Side-chain replacements in a nanobody designed against a Salmonella DUF551 protein

Our target was a DUF551 domain-containing protein from Salmonella enterica.

Target sequence: MVATGATNSPVTPDGWIRCSERMPNDKDYVWCWGKSYGWTECDTFEGYYDWSRNKWWAVTDDVEEPASKVTHWMLLPEPPQQEVK

Starting nanobody, numbered sequentially along the chain rather than by an antibody scheme: QVQLVESGGGLVQAGGSLRLSCAASGFTVSSYLMHWYRQAPGKEREWVAAILSGNGNTHYADSVKGRFTISRDNAKNTVYLQMNSLKPEDTAVYYCNVGIDDDYGDPVNYWGQGTQVTVSS

Computed backbone of the complex, before any changes:
Amino acid sequence: MVATGATNSPVTPDGWIRCSERMPNDKDYVWCWGKSYGWTECDTFEGYYDWSRNKWWAVTDDVEEPASKVTHWMLLPEPPQQEVK
Amino acid sequence: QVQLVESGGGLVQAGGSLRLSCAASGFTVSSYLMHWYRQAPGKEREWVAAILSGNGNTHYADSVKGRFTISRDNAKNTVYLQMNSLKPEDTAVYYCNVGIDDDYGDPVNYWGQGTQVTVSS
Repeated sequence: MVATGATNSPVTPDGWIRCSERMPNDKDYVWCWGKSYGWTECDTFEGYYDWSRNKWWAVTDDVEEPASKVTHWMLLPEPPQQEVK
Repeated sequence: QVQLVESGGGLVQAGGSLRLSCAASGFTVSSYLMHWYRQAPGKEREWVAAILSGNGNTHYADSVKGRFTISRDNAKNTVYLQMNSLKPEDTAVYYCNVGIDDDYGDPVNYWGQGTQVTVSS
């Protein structure tokens, strides 16, 4: 096995951004790695960071719940662009 | 015991400058997202600026972009807010803030006592 390709910065899996390195824009929806309310283990969820309140929120269906232990996030993919205009 | 102590406030004329300091103890400022907030009389507390752990990237509220600069000195365990081109609207008590998880993993916000900034016209 070859792990040397990650020797310069092997700290995160593909596409994840550490909160210690960069935070998302205020209230932008992103994929999060952390805990939604009541979770005992970290997992992925869609959420956002509220700079005004220093709080992460998990977003499900039609509910927002507090989140904690958010250490990583990832941009949601942009919608496909309309071809040829 | 987490403690934040703000200083550097005062009375200044519009267009002037001040530098606020937030001396921290009980934690290392470079390990946490650090914020400045402010609260004017009769208004809700408003976020002003933040500096990230790790690389030290900064974020600012629109109302202060280009005029305020947050920074830190890790050797002194201190966060600063350099305020330039001050306006009467900047008059407020300024607070330093950090969120640190408790033993259950819930974020707890810690605040200093604040430092008054008064900008006269």

Every structure and binding outcome here came from computational prediction, and none was measured.

We began with Ala50Ser in the binder's CDR2. The starting design, our first reference, had no reliable placement on the target, so the alanine had no known partners. With Ala50Ser, the binder likely ranked below the reference. The variant could not be placed either, leaving no contacts to explain why the added hydroxyl was unwelcome, and we kept alanine.

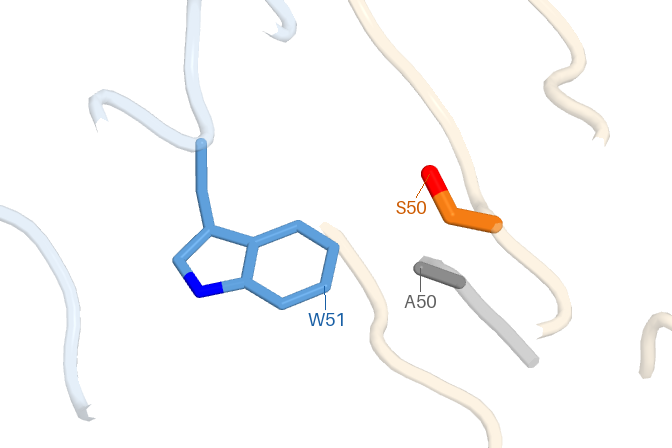
Ala50Ser beside target Trp51, with the old side chain in gray, the new one in orange and the target in blue. The close-ups each come from a single predicted structure, whose polar contacts are dashed; the description keeps to bonds found in a majority of the models.

In CDR1, Leu33Phe put an aromatic ring in place of a leucine whose partners were equally unknown. This variant was expected to show weaker binding than the reference. Its position on the target remained uncertain. The ring may have been too bulky, but no contacts could confirm that, and it was not kept.

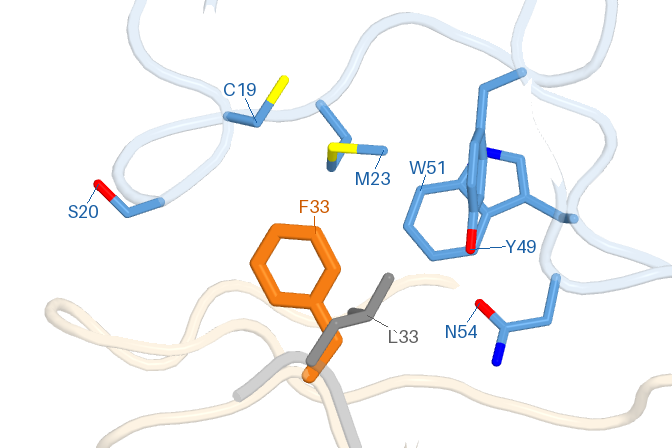
Leu33Phe with target residues including Met23, Tyr49, Trp51 and Asn54.

Leu33Ile exchanged the same unplaced leucine for its isomer, which branches closer to the backbone. Relative to the reference, it strengthened the predicted association with the target. A credible complex now emerged, with Ile33 resting against target Met23. Since leucine and phenylalanine are hydrophobic too, the advantage probably lay in shape, with the compact isoleucine better fitting the methionine. This variant became the reference.

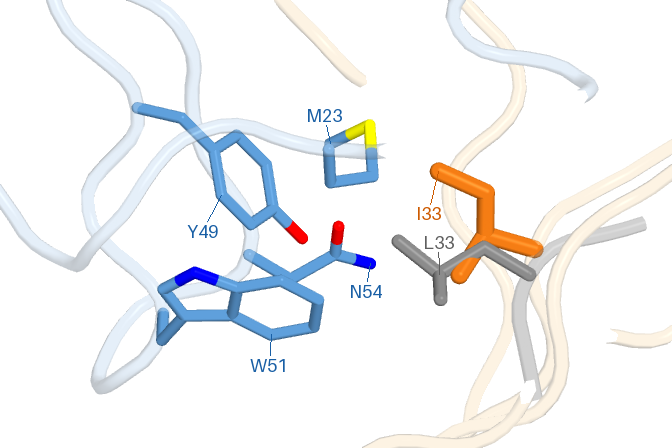
Leu33Ile with target Met23, Tyr49, Trp51 and Asn54.

Back in CDR2, Leu52Phe enlarged a side chain that lay against target Arg22 and Met23. Applied to this binder, the replacement was predicted to be detrimental to binding. The variant had no dependable binding position. A rigid, flat ring perhaps could not follow the target's loop as leucine did, and Leu52 stayed.

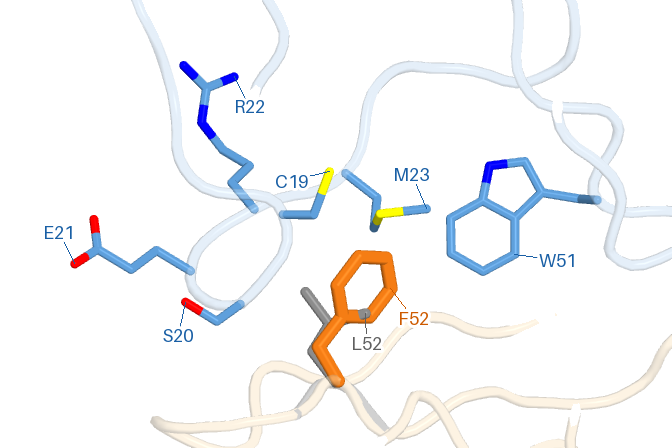
Leu52Phe overlaid on the earlier design's pose, with the target loop from Cys19 to Met23 and Trp51.

Further along CDR2, Asn55Asp changed a residue that hydrogen-bonded to the backbone of target Glu21. The computed outcome was a large loss of binding, and the complex was no longer well defined. Aspartate has nearly the shape of asparagine, but it lacks the amide's hydrogen-bond donor and would bring a negative charge near a glutamate. Either difference could have mattered, and we retained asparagine.

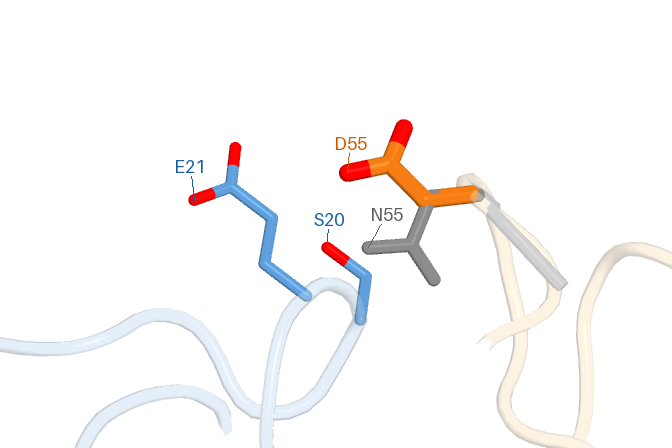
Asn55Asp superimposed on the earlier design's pose, near target Ser20 and Glu21.

We then moved to CDR3 with Asp101Leu, where the aspartate formed a hydrogen bond to the backbone of target Lys69. With this replacement, the binder likely ranked far below the reference. No trustworthy arrangement of the two proteins remained. Leucine's side chain cannot form hydrogen bonds, so it presumably removed a polar anchor for the loop, along with a charge that suited the neighboring lysine. Asp101 was kept.

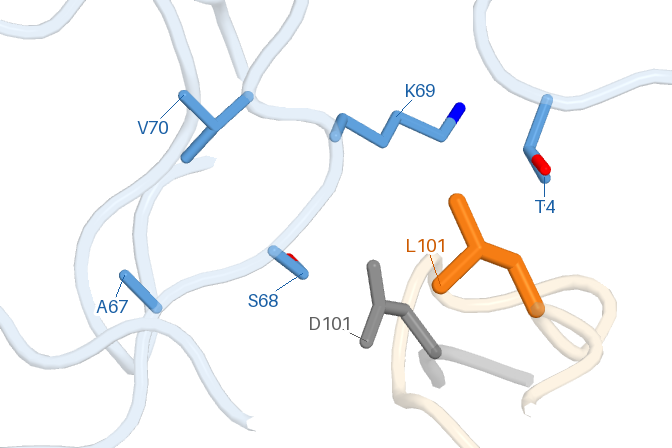
Asp101Leu with target Thr4 and the stretch from Ala67 to Val70.

Pro107Arg, also in CDR3, replaced a proline that only grazed target Lys55 and Ala67. The variant was expected to show much stronger binding than the reference. Arg107 lay against target Asn54 and hydrogen-bonded to it, while its backbone bonded to target Lys55. Arginine offers a long side chain tipped with donors, and it restores the backbone NH that proline lacks, so both features may have helped.

The contacts shifted in CDR2 as well. Binder Leu52 extended its reach to target Ser20 and Glu21, and binder His59 gained a hydrogen bond to the backbone of target Met23, while binder Asn55 lost its bond to target Glu21. We carried Arg107 forward with Ile33 as the new reference.

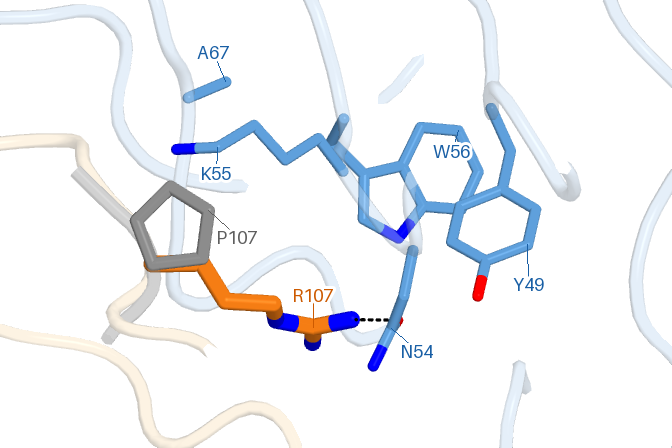
Pro107Arg with target Tyr49, Asn54, Lys55, Trp56 and Ala67.

Nearby, Tyr104Arg altered a CDR3 residue whose backbone was hydrogen-bonded to the backbone of target Gly38. Relative to the reference, it did not appreciably alter the predicted association. Arg104 merely brushed Gly38, without that bond. The tyrosine ring apparently contributed little, and even the backbone bond seemed dispensable. With nothing gained, the reference stood.

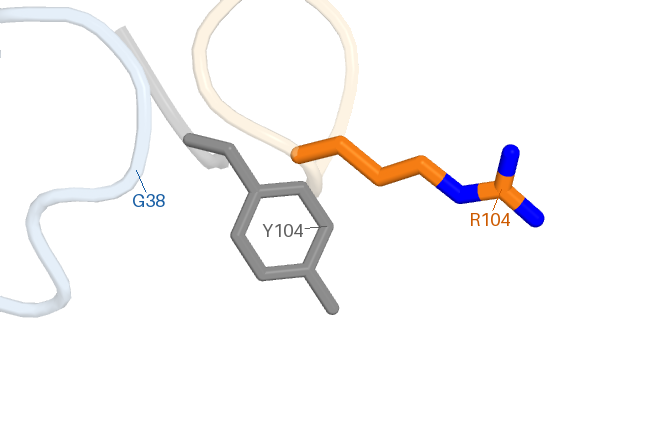
Tyr104Arg next to target Gly38.

Arg107Gly removed the binder side chain that leaned on and hydrogen-bonded to target Asn54, at a position whose backbone bonded to target Lys55. Applied to this binder, it was predicted to be highly detrimental. Gly107 made only glancing contact with target Lys55 and Ser68, and binder His59 lost both its hydrogen bond and its packing with target Met23. Glycine also has a backbone NH, so being rid of proline was evidently not enough. The arginine side chain itself seemed to matter, and it remained.

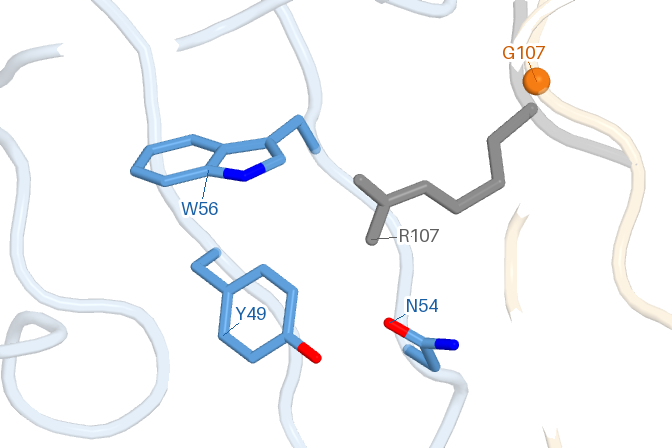
Arg107Gly with target Tyr49, Asn54 and Trp56.

Asn109Arg came next, at the end of CDR3. The asparagine hydrogen-bonded to the backbone of target Arg53 and Asn54, and also bonded to and nestled against the Asn54 side chain. The predicted outcome was a severe loss of binding, with no convincing placement left. A short amide can donate and accept hydrogen bonds at close range. Arginine probably overshot those partners while adding positive charge near target Arg53 and Lys55, and it was discarded.

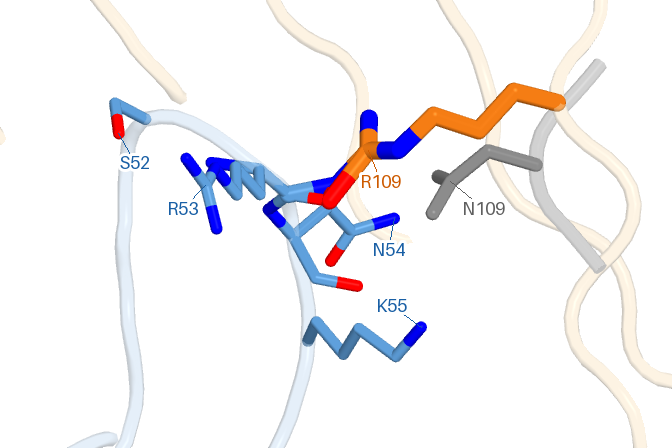
Asn109Arg with target Ser52, Arg53, Asn54 and Lys55.

Arg107Lys kept the positive charge at the binder position that engaged target Asn54 through its side chain and Lys55 through its backbone. With lysine there, the binder likely ranked far below the reference. The variant could not be reliably positioned on the target. Taken with proline and glycine, this suggested that charge and length were insufficient, and that Asn54 was best served by arginine's flat guanidinium group with its spread of donors. Arg107 stayed.

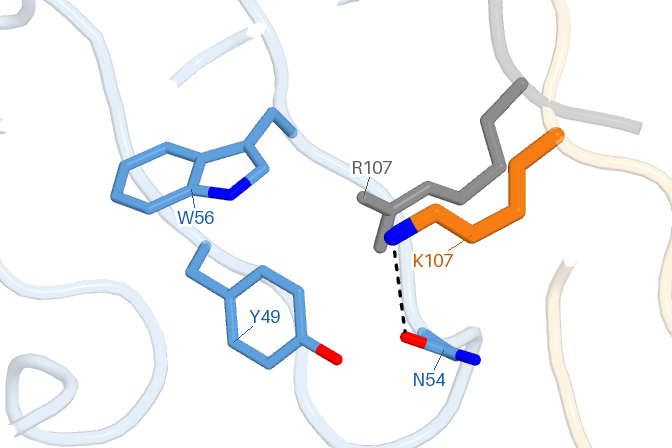
Arg107Lys with target Tyr49, Asn54 and Trp56.

In CDR2, Ser53Asn lengthened a residue that just reached target Ser20. This variant was expected to show stronger binding than the reference. Asn53 now sat firmly against Ser20, with no new hydrogen bond apparent. The larger side chain probably closed a small gap while staying polar enough for this stretch of the target. It joined Ile33 and Arg107 in the new reference.

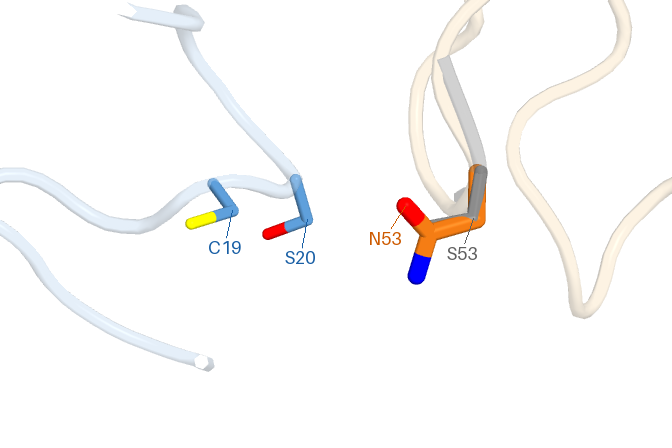
Ser53Asn beside target Cys19 and Ser20.

Ala50Gly deleted a binder methyl group that, in the current complex, pressed against target Trp51. Relative to the reference, it greatly weakened the predicted association. Gly50 had no consistent contact with the target. Binder Asn53 also came away from target Ser20, and binder His59 lost its bond to the backbone of target Met23. The methyl may have seated CDR2 on the tryptophan, with glycine leaving a gap and a looser backbone. The earlier serine result also fitted a preference for a small nonpolar group, and alanine was retained.

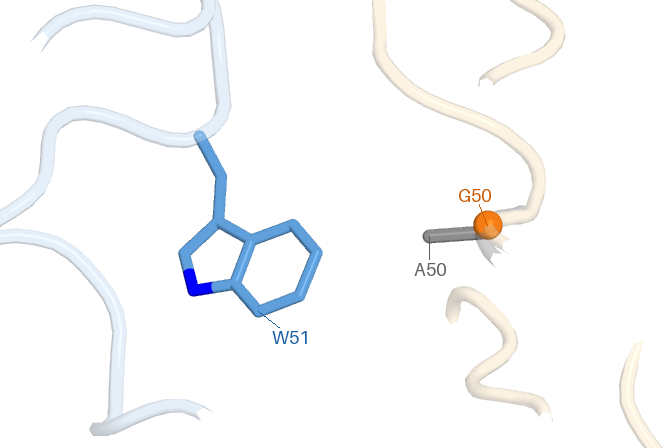
Ala50Gly beside target Trp51.

Leu52Gly stripped away a binder side chain that by now lay along target Ser20, Glu21, Arg22 and Met23. Applied to this binder, it was predicted to be very harmful to binding. The complex lost its defined arrangement, presumably because so much contact surface had gone. Since phenylalanine had also fared worse, the site appeared to favor a medium-sized aliphatic side chain, and we kept leucine.

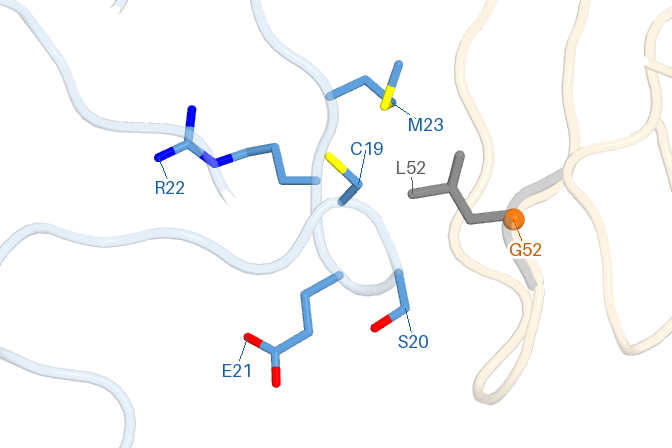
Leu52Gly laid over the earlier design's pose, with target residues Cys19 through Met23.

Asn55Phe revisited a CDR2 residue that at this stage had only a faint contact with target Ser20. The computed outcome was a large loss of binding. Phe55 found no stable partner on the target, although binder Asp106 gained a contact with target Tyr37. The contacts did not explain so large a penalty. Because aspartate had also done badly, asparagine may have been supporting the shape of this glycine-flanked turn, and it stayed in place.

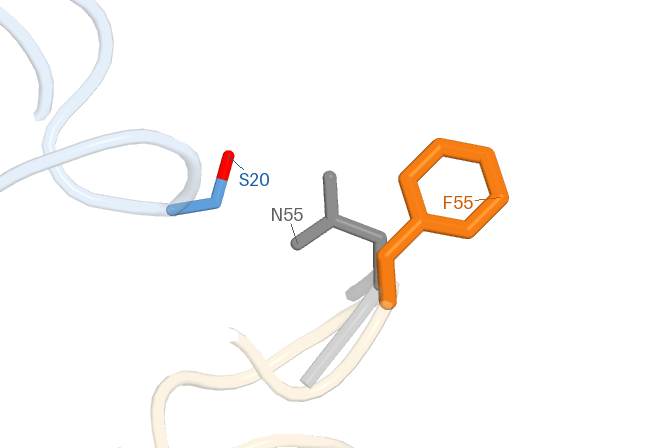
Asn55Phe near target Ser20.

His59Phe changed a CDR2 residue that hydrogen-bonded to the backbone of target Met23 and lay against both Met23 and Trp51. With phenylalanine there, the binder likely ranked far below the reference. Phe59 still met Trp51, but both interactions with Met23 were gone. A ring was apparently enough for the tryptophan, whereas holding the methionine's backbone called for a ring nitrogen. His59 was retained.

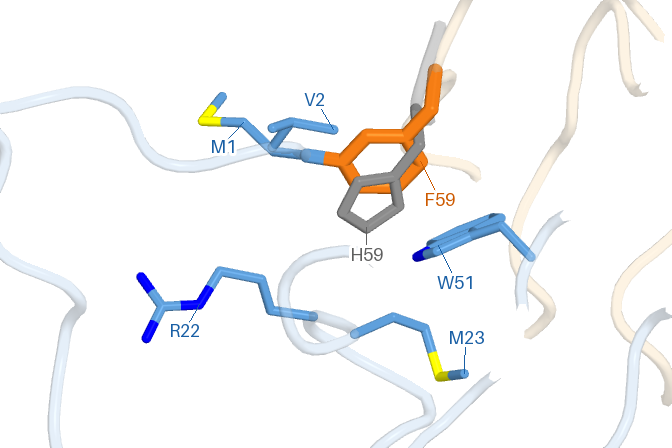
His59Phe with target residues including Arg22, Met23 and Trp51.

In CDR3, Asp102Val replaced an aspartate that lightly touched target Ser68 and Lys69. This variant was expected to show binding on par with the reference. The backbone of Val102 hydrogen-bonded to target Ser68, and binder Tyr104 settled against target Gly38, but binder Asp103 lost its salt bridge with target Lys69. These gains and losses may have offset one another, and the replacement was not adopted.

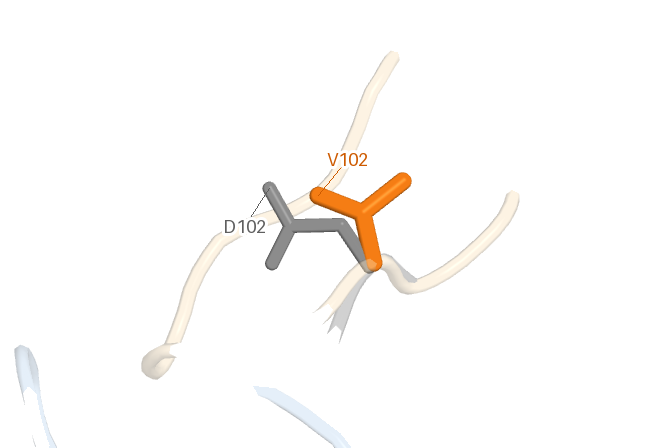
Asp102Val, with no target residue close enough to be drawn.

The best design overall therefore carried Leu33Ile, Ser53Asn and Pro107Arg. It was predicted to bind far better than the starting nanobody, although confidence in its modelled interface was only moderate.

Final sequence: QVQLVESGGGLVQAGGSLRLSCAASGFTVSSYIMHWYRQAPGKEREWVAAILNGNGNTHYADSVKGRFTISRDNAKNTVYLQMNSLKPEDTAVYYCNVGIDDDYGDRVNYWGQGTQVTVSS

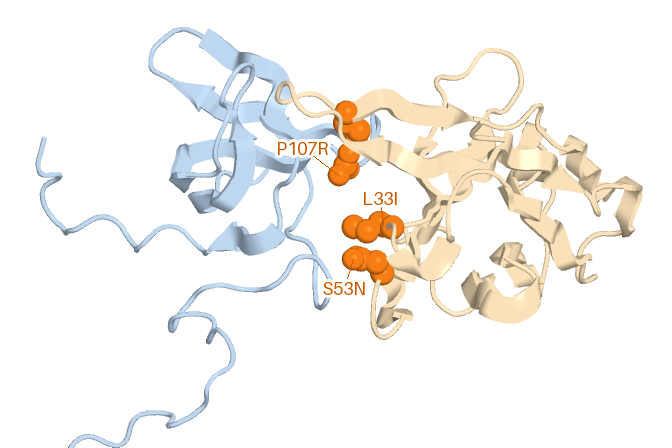
The final complex, with the target in pale blue, the binder in pale orange and the side chains that differ from the start as orange spheres.

So what did this target want from a binder? Around the target's Ser20 to Met23 loop and Trp51, the predictions favored closely fitted side chains: binder Ile33 against Met23, Leu52 along the loop, Asn53 at Ser20, Ala50 against Trp51, and His59 joining Trp51 to Met23. They also preferred asparagine at binder position 55, despite its slight contact.

Around target Asn54, the predictions favored specific hydrogen-bonding groups, namely arginine at binder position 107 and asparagine at 109, and near target Lys69 they favored aspartate at 101. Other modelled contacts went untested, including those of binder His35, Tyr37, Trp47 and Asn97 around target Trp51 and Asn54, and the salt bridges from binder Asp103 and Asp106 to target Lys69 and Lys55, respectively. Binder positions 102 and 104 each tolerated the one replacement tried.

The predictions argued against phenylalanine at binder positions 33, 52, 55 and 59, against glycine at 50, 52 and 107, and against leucine at 101 or arginine at 109. Even look-alikes were disfavored, including serine for Ala50, aspartate for Asn55 and lysine for Arg107. What they favored was the right shape against the target's methionine and tryptophan, and well-placed hydrogen bonds around its Asn54.